# A minibinder against an RTX toxin-activating acyltransferase

The surface this binder covers lies mainly near the target's C-terminus, where a helix and the segments after it mix methionine and leucine side chains with polar and charged ones. The target is the RTX toxin-activating lysine-acyltransferase of Phascolarctobacterium, and the 63-residue minibinder meets it with two helices.

Target sequence: MDKIQGKIKFIAPSLQDEHYSTAYILGNITWLMMHSKQHETMPLHMMASQIFPAIANKQYVLGMSEKGSPLFYMAWANFDDATEAEYLTNYNLALTPHNWNGGDRPWILFFAAPFGGAYEGERWIKENLFKDSPEVRFLYHEGKKRGKRILCKRGKNVSAMESLKWHNENMPLVAAPMQLEKDVASLLG

Starting binder: KKEEKIKVYEEMLAINERRIKDLKKLIKDNKGSSKYPKYKKQLKVVQDSYKMFKKLYDKVKAQ

Predicted structure:
């Protein structure tokens, strides 16, 4: 009985000029984070230091139900190779303004869909926000295991071969397990 | 499908060969620079990628 019904409205200020108060956006993000096991114990000051820059930079997506309840939150940064390497080796990295937009490597920093909207949110992101991105990276946490694998996804308009070329040209400077999409991985045998 | 994999590996090897040459030049031209450690790390990454694709290529060609 957890199936999301009806159309999800996606707020994505990088794509659309829609004006919501910061308090409204922050309130909805906070609600989702409090209900996410990965984020529920995050101190308030850490939420502010990690969420406010995403709002200010318009580097987030918020999915809302038809009744106005938040369902989905994602925030991303555009790393250069040095920031990526530091992010992978430092669990407590506090991002500077440069880190948020220092390069052309999109990284999902937060992904919260505690009420079952993860598939719809991911699909929307691949088809709209990141449709032309050869690879978007996300540091996967499973249970209590932190940052153990990098999930790699591509936009709808990017072929598996184009994605693999970009992946090969933009490998992280530190060793980390990477999980490519199935069709991209199939090119490697 | 075998032919497609061979094309992929040949292309990745060619890309990596060009990148290795370029990185070796950057390392030579930037000795003593704050960028030197970064270029050395990049070179190692590209060399490791080259070795991986070379292994895959040789395996497919032997089949």
């Amino acid at each position: 009985m957890d199936k999301i019904q009806g159309k999800i409205k996606f707020i994505a200020p990088s794509l659309q000029d829609e004006h919501y108060s910061t308090a409204y956006i922050l309130g909805n993000i906070t609600w989702l984070m409090m209900h996410s096991k990965q984020h529920e114990t995050m101190p308030l000051h850490m939420m502010a230091s990690q969420i406010f820059p995403a709002i200010a930079n318009k580097q987030y997506v918020l999915g809302m139900s038809e009744k106005g309840s938040p369902l989905f939150y994602m925030a991303w940064a555009n790393f250069d190779d040095a920031t990526e390497a530091e992010y992978l080796t430092n669990y407590n990295l506090a991002l500077t303004p440069h880190n948020w937009n220092g390069g052309d490597r999109p990284w999902i920093l937060f992904f919260a869909a505690p009420f079952g909207g993860a598939y719809e949110g991911e699909r929307w992101i691949k088809e709209n926000l990141f449709k032309d991105s050869p690879e978007v990276r996300f540091l996967y946490h499973e249970g209590k295991k932190r940052g153990k694998r990098i999930l790699c996804k591509r936009g709808k308009n990017v072929s598996a071969m184009e994605s693999l070329k970009w992946h090969n040209e933009n490998m992280p400077l530190v060793a980390a397990p990477m999980q490519l999409e199935k069709d991209v991985a199939s090119l490697l045998g | 499908k075998k032919e497609e994999k061979i094309k992929v590996y040949e292309e990745m090897l060619a890309i990596n060969e060009r990148r290795i040459k370029d990185l070796k030049k950057l390392i030579k031209d930037n000795k003593g620079s704050s960028k030197y450690p970064k270029y050395k790390k990049q070179l190692k990454v590209v060399q490791d990628s080259y070795k991986m694709f070379k292994k895959l290529y040789d395996k497919v060609k032997a089949q």

Every structure and effect described here comes from computation, and none has been measured. Each candidate makes substitutions in the parent sequence, meaning the best binder design so far, and is compared with it.

## Helix 1 and the target's Asn168 region

Q: In which direction does N16Y+R19P shift predicted affinity for the target?

A: Sharply downward. In the parent sequence, binder Asn16 hydrogen-bonds to target Asn168, while binder Arg19 bonds to the backbone of target Asn168 and Glu169. The candidate has no reliable modelled placement. Proline may disrupt helix 1 and tyrosine may crowd a polar site, but their effects cannot be separated.

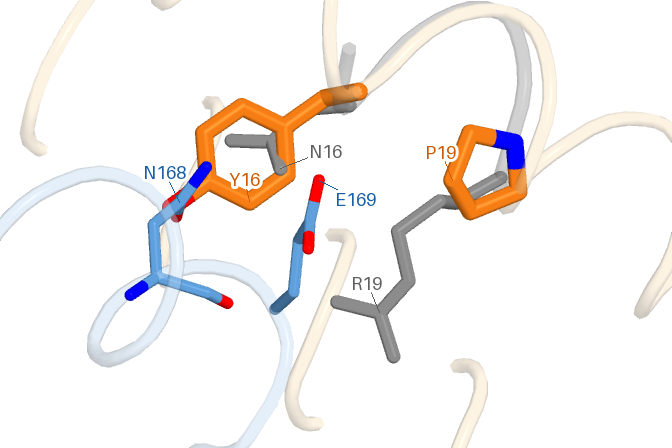
N16Y+R19P is overlaid on the parent's pose near target Asn168 and Glu169, with old side chains gray, new ones orange and target residues blue. In every panel, a dashed line is a polar contact in that particular model; the text goes by what most predictions agree on, which may be fewer bonds.

Q: Which way does modelled binding move with N16T+V45M?

A: Far downward. The parent's Val45 rests against target Met171 and Leu173, and its Asn16 bonds to target Asn168. How the candidate docks is uncertain. Threonine may be too short to keep the hydrogen bond, or methionine too long for valine's space.

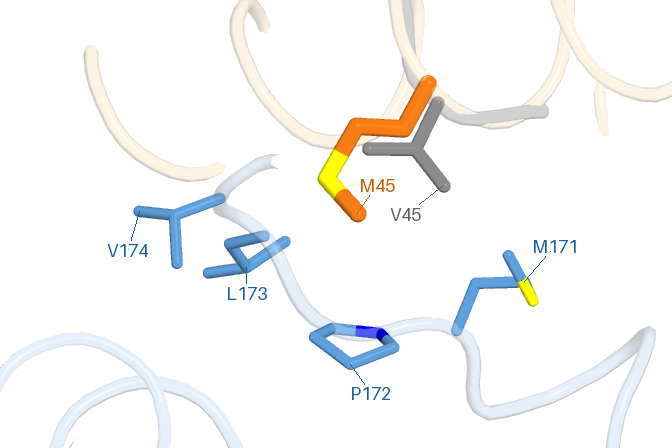
V45M is overlaid on the parent's pose beside target Met171, Pro172, Leu173 and Val174.

Q: Is the K5E+M12V version predicted to bind better than the parent sequence?

A: No, it is expected to bind much more poorly. Binder Met12 lies against target Met161, Leu164, Lys165 and Asn168, whereas binder Lys5 only grazes the target's tail. No dependable arrangement emerges for the candidate. Valine may underfill the central site, though the charge reversal could also matter.

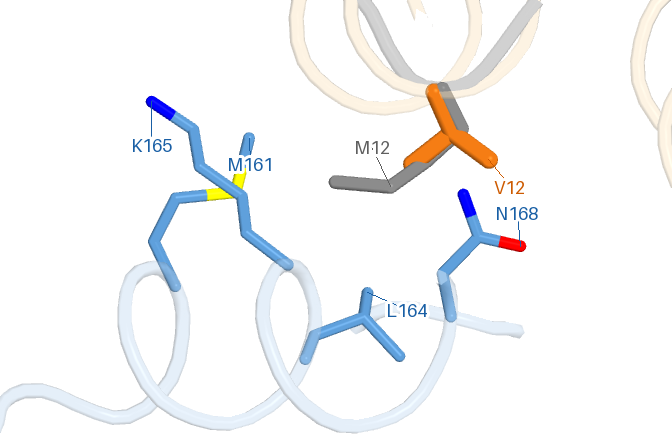
M12V is overlaid on the parent's pose among target Met161, Leu164, Lys165 and Asn168.

Q: If we swap in I15Y+R19K, does the binder hold on any differently?

A: Yes, its predicted hold is much stronger. Binder Tyr15 leans on target Glu169, as isoleucine does. Binder Lys19 gives up arginine's backbone hydrogen bonds, and binder Glu11 and Met12 lose touch with target Met161. These contacts do not explain the gain, although the ring may cover the glutamate better. Both substitutions enter the parent sequence.

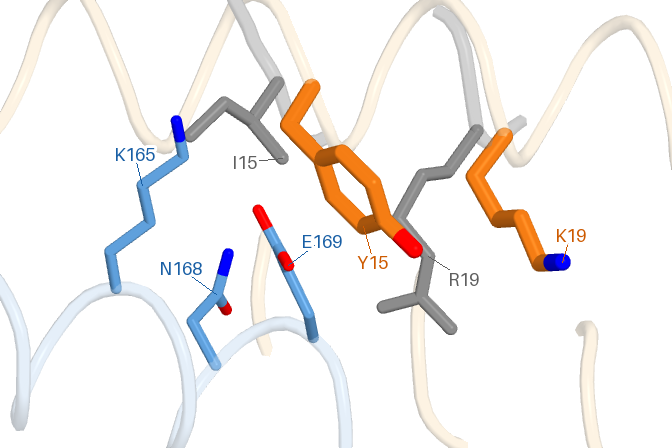
I15Y+R19K appears with target Lys165, Asn168 and Glu169.

## Helix 2 and the target's Asp81, Leu173 and Leu188

Q: In which direction should Q42Y+M52L shift affinity?

A: Downward, with a large predicted drop. Binder Gln42 hydrogen-bonds to target Asp81 and sits against target Leu173. Tyrosine keeps only the leucine contact. Binder position 52 has no lasting contact either way, so the missing hydrogen bond is the likelier cause.

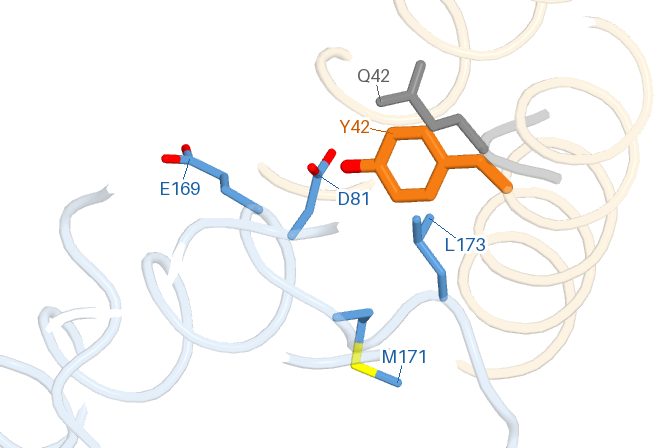
Q42Y appears with target Asp81, Glu169, Met171 and Leu173.

Q: Where does computed binding go with Q42S+L56M?

A: Steeply down. Binder Ser42 loses the bond to target Asp81 and scarcely reaches target Leu173, while binder Met56 retains leucine's contact with target Leu188. Taken with the tyrosine candidate, this suggests that glutamine's reach and amide group both suit position 42.

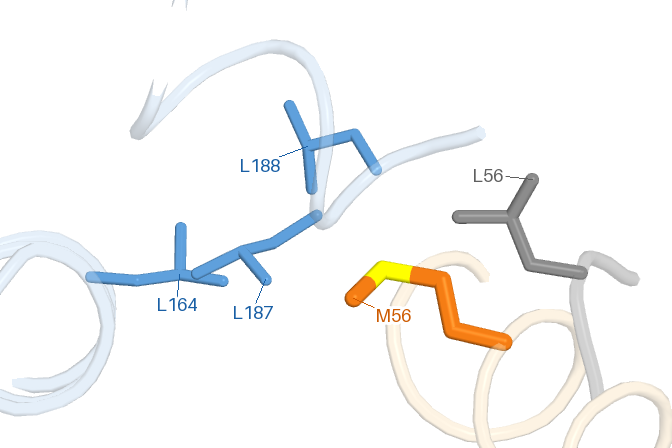
L56M appears with target Leu164, Leu187 and Leu188.

Q: Is Y15F+F53M expected to make a better binder than the parent sequence?

A: No, the prediction is for a far poorer one. The parent's Tyr15 covers target Glu169, and its Phe53 meets target Asn168 and Leu188. The candidate cannot be placed with confidence. It removes a hydroxyl from one helix and an aromatic ring from the other, and either loss could be responsible.

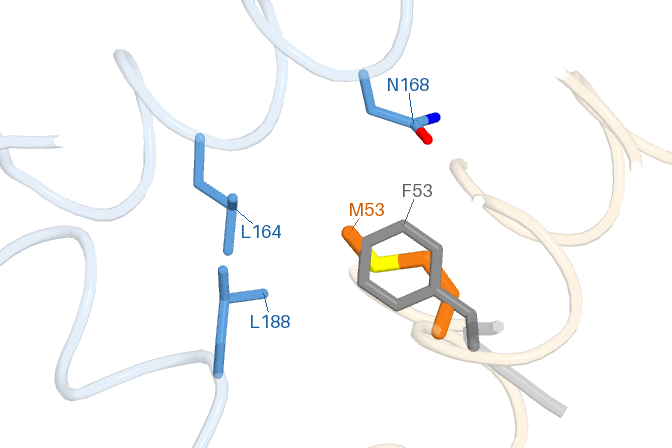
F53M appears with target Leu164, Asn168 and Leu188.

## Helix 1 around the target's Lys165

Q: Does swapping in M12H+Y15K change the binder's hold?

A: Yes, its modelled hold weakens greatly. In the parent, binder Met12 nestles against target Lys165 and Asn168, and binder Tyr15 against target Glu169. The candidate's bound position is unresolved. Histidine and lysine probably replace that packing poorly, even though lysine's charge complements the glutamate.

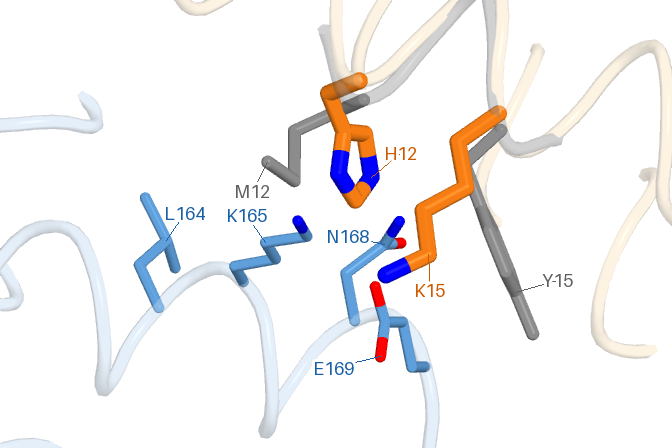
M12H+Y15K is overlaid on the parent's pose near target Leu164, Lys165, Asn168 and Glu169.

Q: What shift in affinity would you predict for E11H+M12Q?

A: Affinity is expected to fall a long way. Binder Glu11 forms a salt bridge with target Lys165, which binder Met12 also touches. No convincing complex is modelled for the candidate. Histidine removes the negative charge and glutamine makes the packing site more polar, so both may loosen the grip on that lysine.

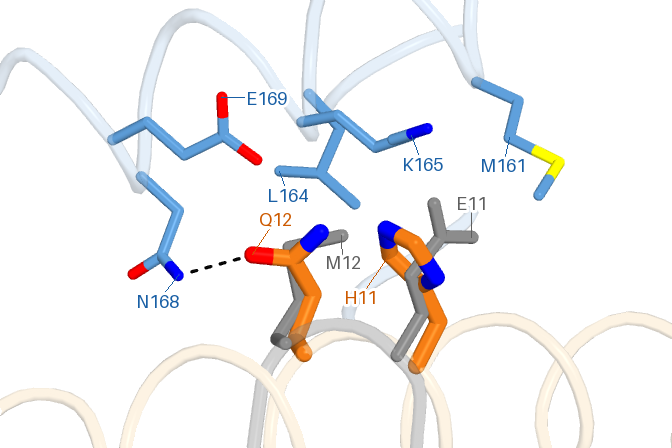
E11H+M12Q appears with target Met161, Leu164, Lys165, Asn168 and Glu169.

Q: Which direction does predicted binding take with Y9M+E11D?

A: Downward, by a wide margin. Binder Tyr9 hydrogen-bonds to the backbone of target Leu187, and methionine has no hydroxyl to offer. Aspartate keeps the charge of binder Glu11 but may fall short of target Lys165. With the candidate's placement uncertain, both explanations remain inferences.

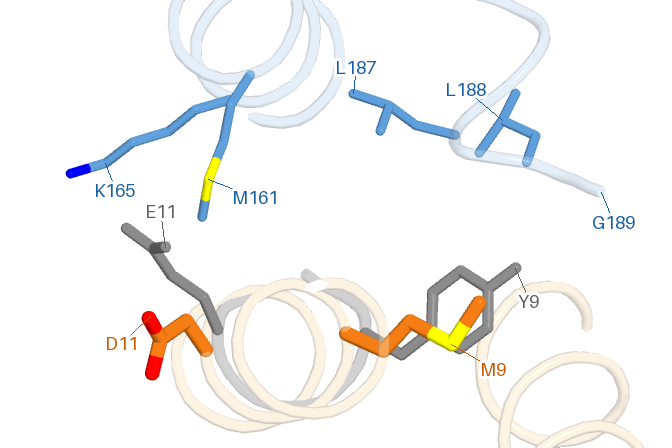
Y9M+E11D is overlaid on the parent's pose near target Met161, Lys165, Leu187 and Leu188.

## The rim and the polar contacts

Q: Is the D22S+P37S version a better binder than the parent sequence?

A: No, they are predicted to be about on par. Neither binder position makes a persistent target contact before or after substitution, which probably explains the tolerance. The parent sequence stays as it is.

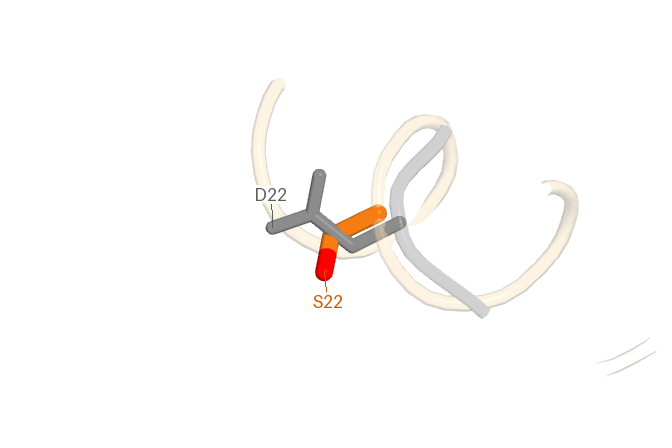
D22S is shown with no target residue near enough to draw.

Q: With K5Y+K41R swapped in, is the hold on the target any different?

A: Yes, it is computed to be far weaker. The parent's Lys5 only brushes target Ser186, Leu187 and Gly189, and its Lys41 just reaches target Leu173. The candidate has no trustworthy docking, and such light contacts do not explain so large a loss.

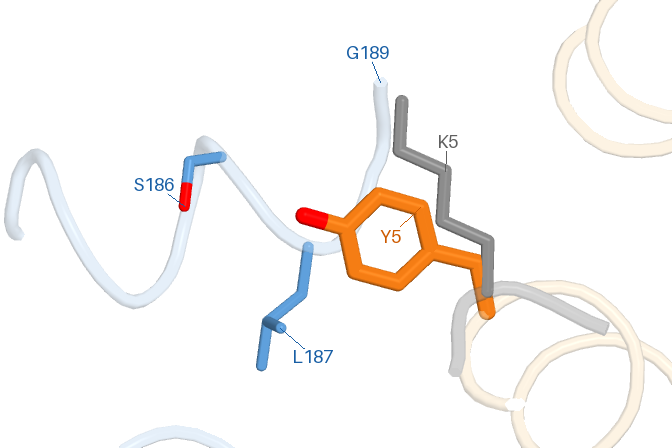
K5Y appears with target Ser186, Leu187 and Gly189.

Q: In which direction does N16V+Q42N push affinity?

A: Predicted affinity drops heavily. The parent's Asn16 and Gln42 hydrogen-bond to target Asn168 and Asp81, respectively. Valine's side chain cannot make the first bond, and asparagine may be too short for the second, though the candidate's modelled position is too uncertain to check.

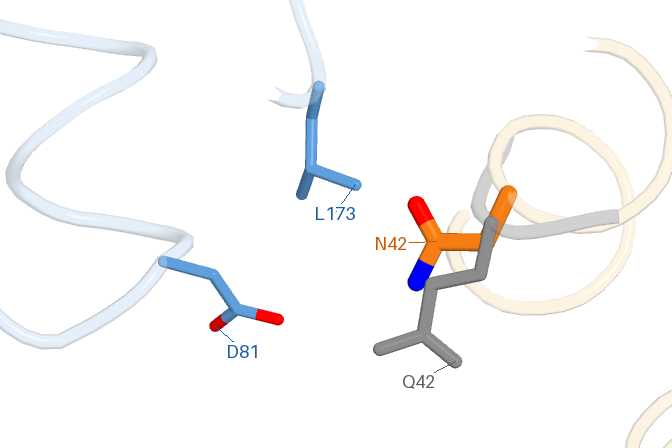
Q42N is overlaid on the parent's pose beside target Asp81 and Leu173.

## The surface around the target's Leu164

Q: Which way does binding move with M12I+K38M?

A: Strongly upward in the prediction. Binder Ile12 keeps methionine's contacts with target Lys165 and Asn168 and adds target Leu164. Binder Val8 now meets target Leu164 and Lys165, and binder Lys5 settles against target Leu187. Meanwhile, binder Met38 gives up lysine's salt bridge to target Asp81 and only skims the surface. The compact, branched isoleucine may seat helix 1 more snugly, but neither substitution is tested alone. Both join I15Y+R19K in the parent sequence.

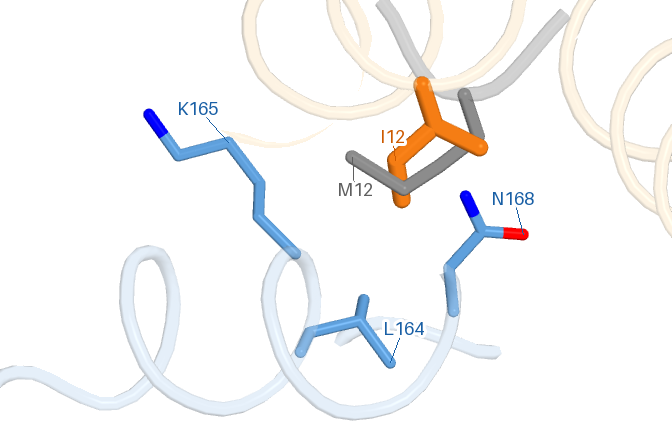
M12I appears with target Leu164, Lys165 and Asn168.

Q: Does K5I+I12E give a better binder than this parent sequence?

A: No, it is predicted to bind far worse. The parent's Lys5 contacts target Leu187, and its Ile12 fits against target Leu164, Lys165 and Asn168. The candidate finds no clear binding position. Burying a glutamate is probably costly despite the nearby target lysine, and K5I may contribute too.

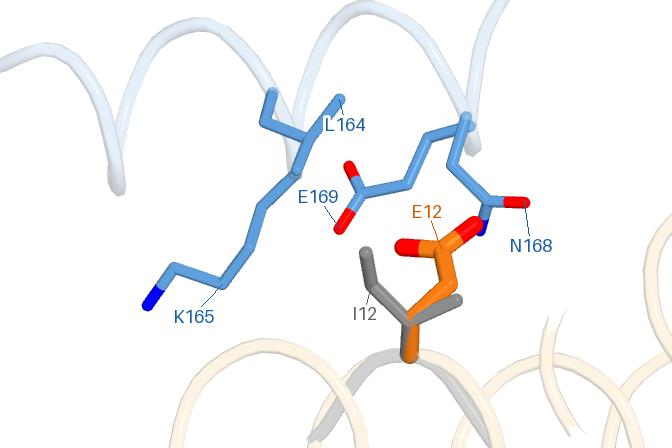
I12E is overlaid on the parent's pose among target Leu164, Lys165, Asn168 and Glu169.

Q: If I12M+Y15F goes in, does the binder's hold change?

A: Yes, the expected hold is much weaker. Both new side chains keep the same target partners, but binder Lys5, Lys7 and Val8 lose contact with target Leu187, Met161 and Leu164, respectively. This fits the idea that isoleucine helps seat helix 1, although the loss of tyrosine's hydroxyl could matter as well.

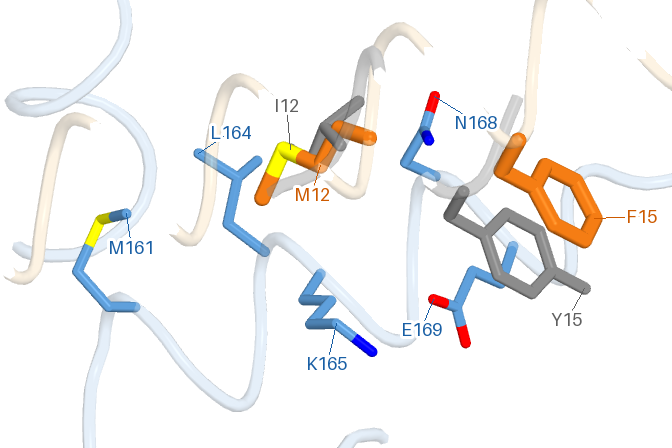
I12M+Y15F appears with target Met161, Leu164, Lys165, Asn168 and Glu169.

Q: In which direction does K25Q+F53Y shift affinity?

A: Neither; predicted affinity is about unchanged. Binder position 25 has no stable target contact in either form. Binder Tyr53 stays against target Leu188 but loses phenylalanine's contacts with target Leu164 and Asn168, so a ring on Leu188 may be enough. These substitutions are not carried forward.

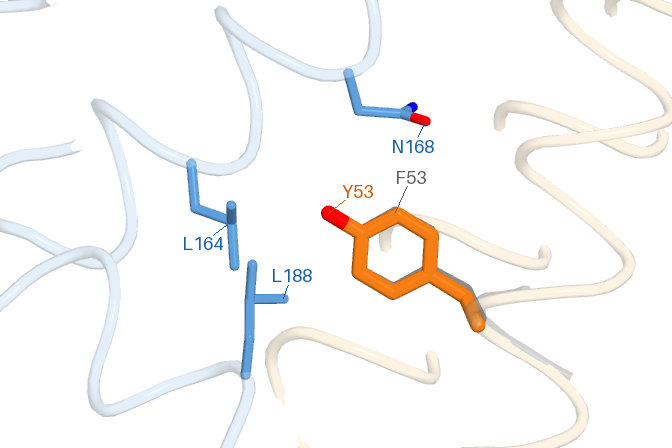
F53Y appears with target Leu164, Asn168 and Leu188.

## The whole interface

The best design overall carries M12I+I15Y+R19K+K38M. It has a confidently modelled interface and is predicted to bind far better than the starting binder.

Final binder: KKEEKIKVYEEILAYNERKIKDLKKLIKDNKGSSKYPMYKKQLKVVQDSYKMFKKLYDKVKAQ

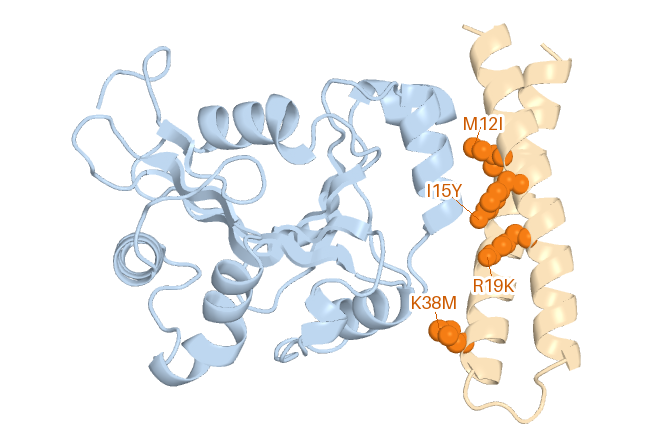
The final complex shows the target in pale blue and the binder in pale orange, with side chains that differ from the start as orange spheres.

Because the substitutions come in pairs, the preferences of single positions are inferred. On binder helix 1, the predictions favor isoleucine at 12 against target Leu164, Lys165 and Asn168, and tyrosine at 15 over target Glu169. Around them, they favor keeping the binder's small, nonpolar Val8, its Glu11 for the salt bridge to target Lys165, its Tyr9 for the backbone of target Leu187, and its Asn16 for target Asn168.

On binder helix 2, they favor Gln42 bonded to target Asp81, a compact Val45 against target Met171 and Leu173, and an aromatic ring at 53 beside target Leu188. Binder Leu56 shares that leucine, and binder Ser49, which is never varied, hydrogen-bonds to target Asn168.

The predictions argue against proline within helix 1, polar, charged or smaller side chains at binder position 12, and replacements for binder Lys5, Tyr15, Asn16 or Gln42. Not every polar contact needs preserving, however: those of binder Arg19 and Lys38 both disappear in candidates predicted to bind much better.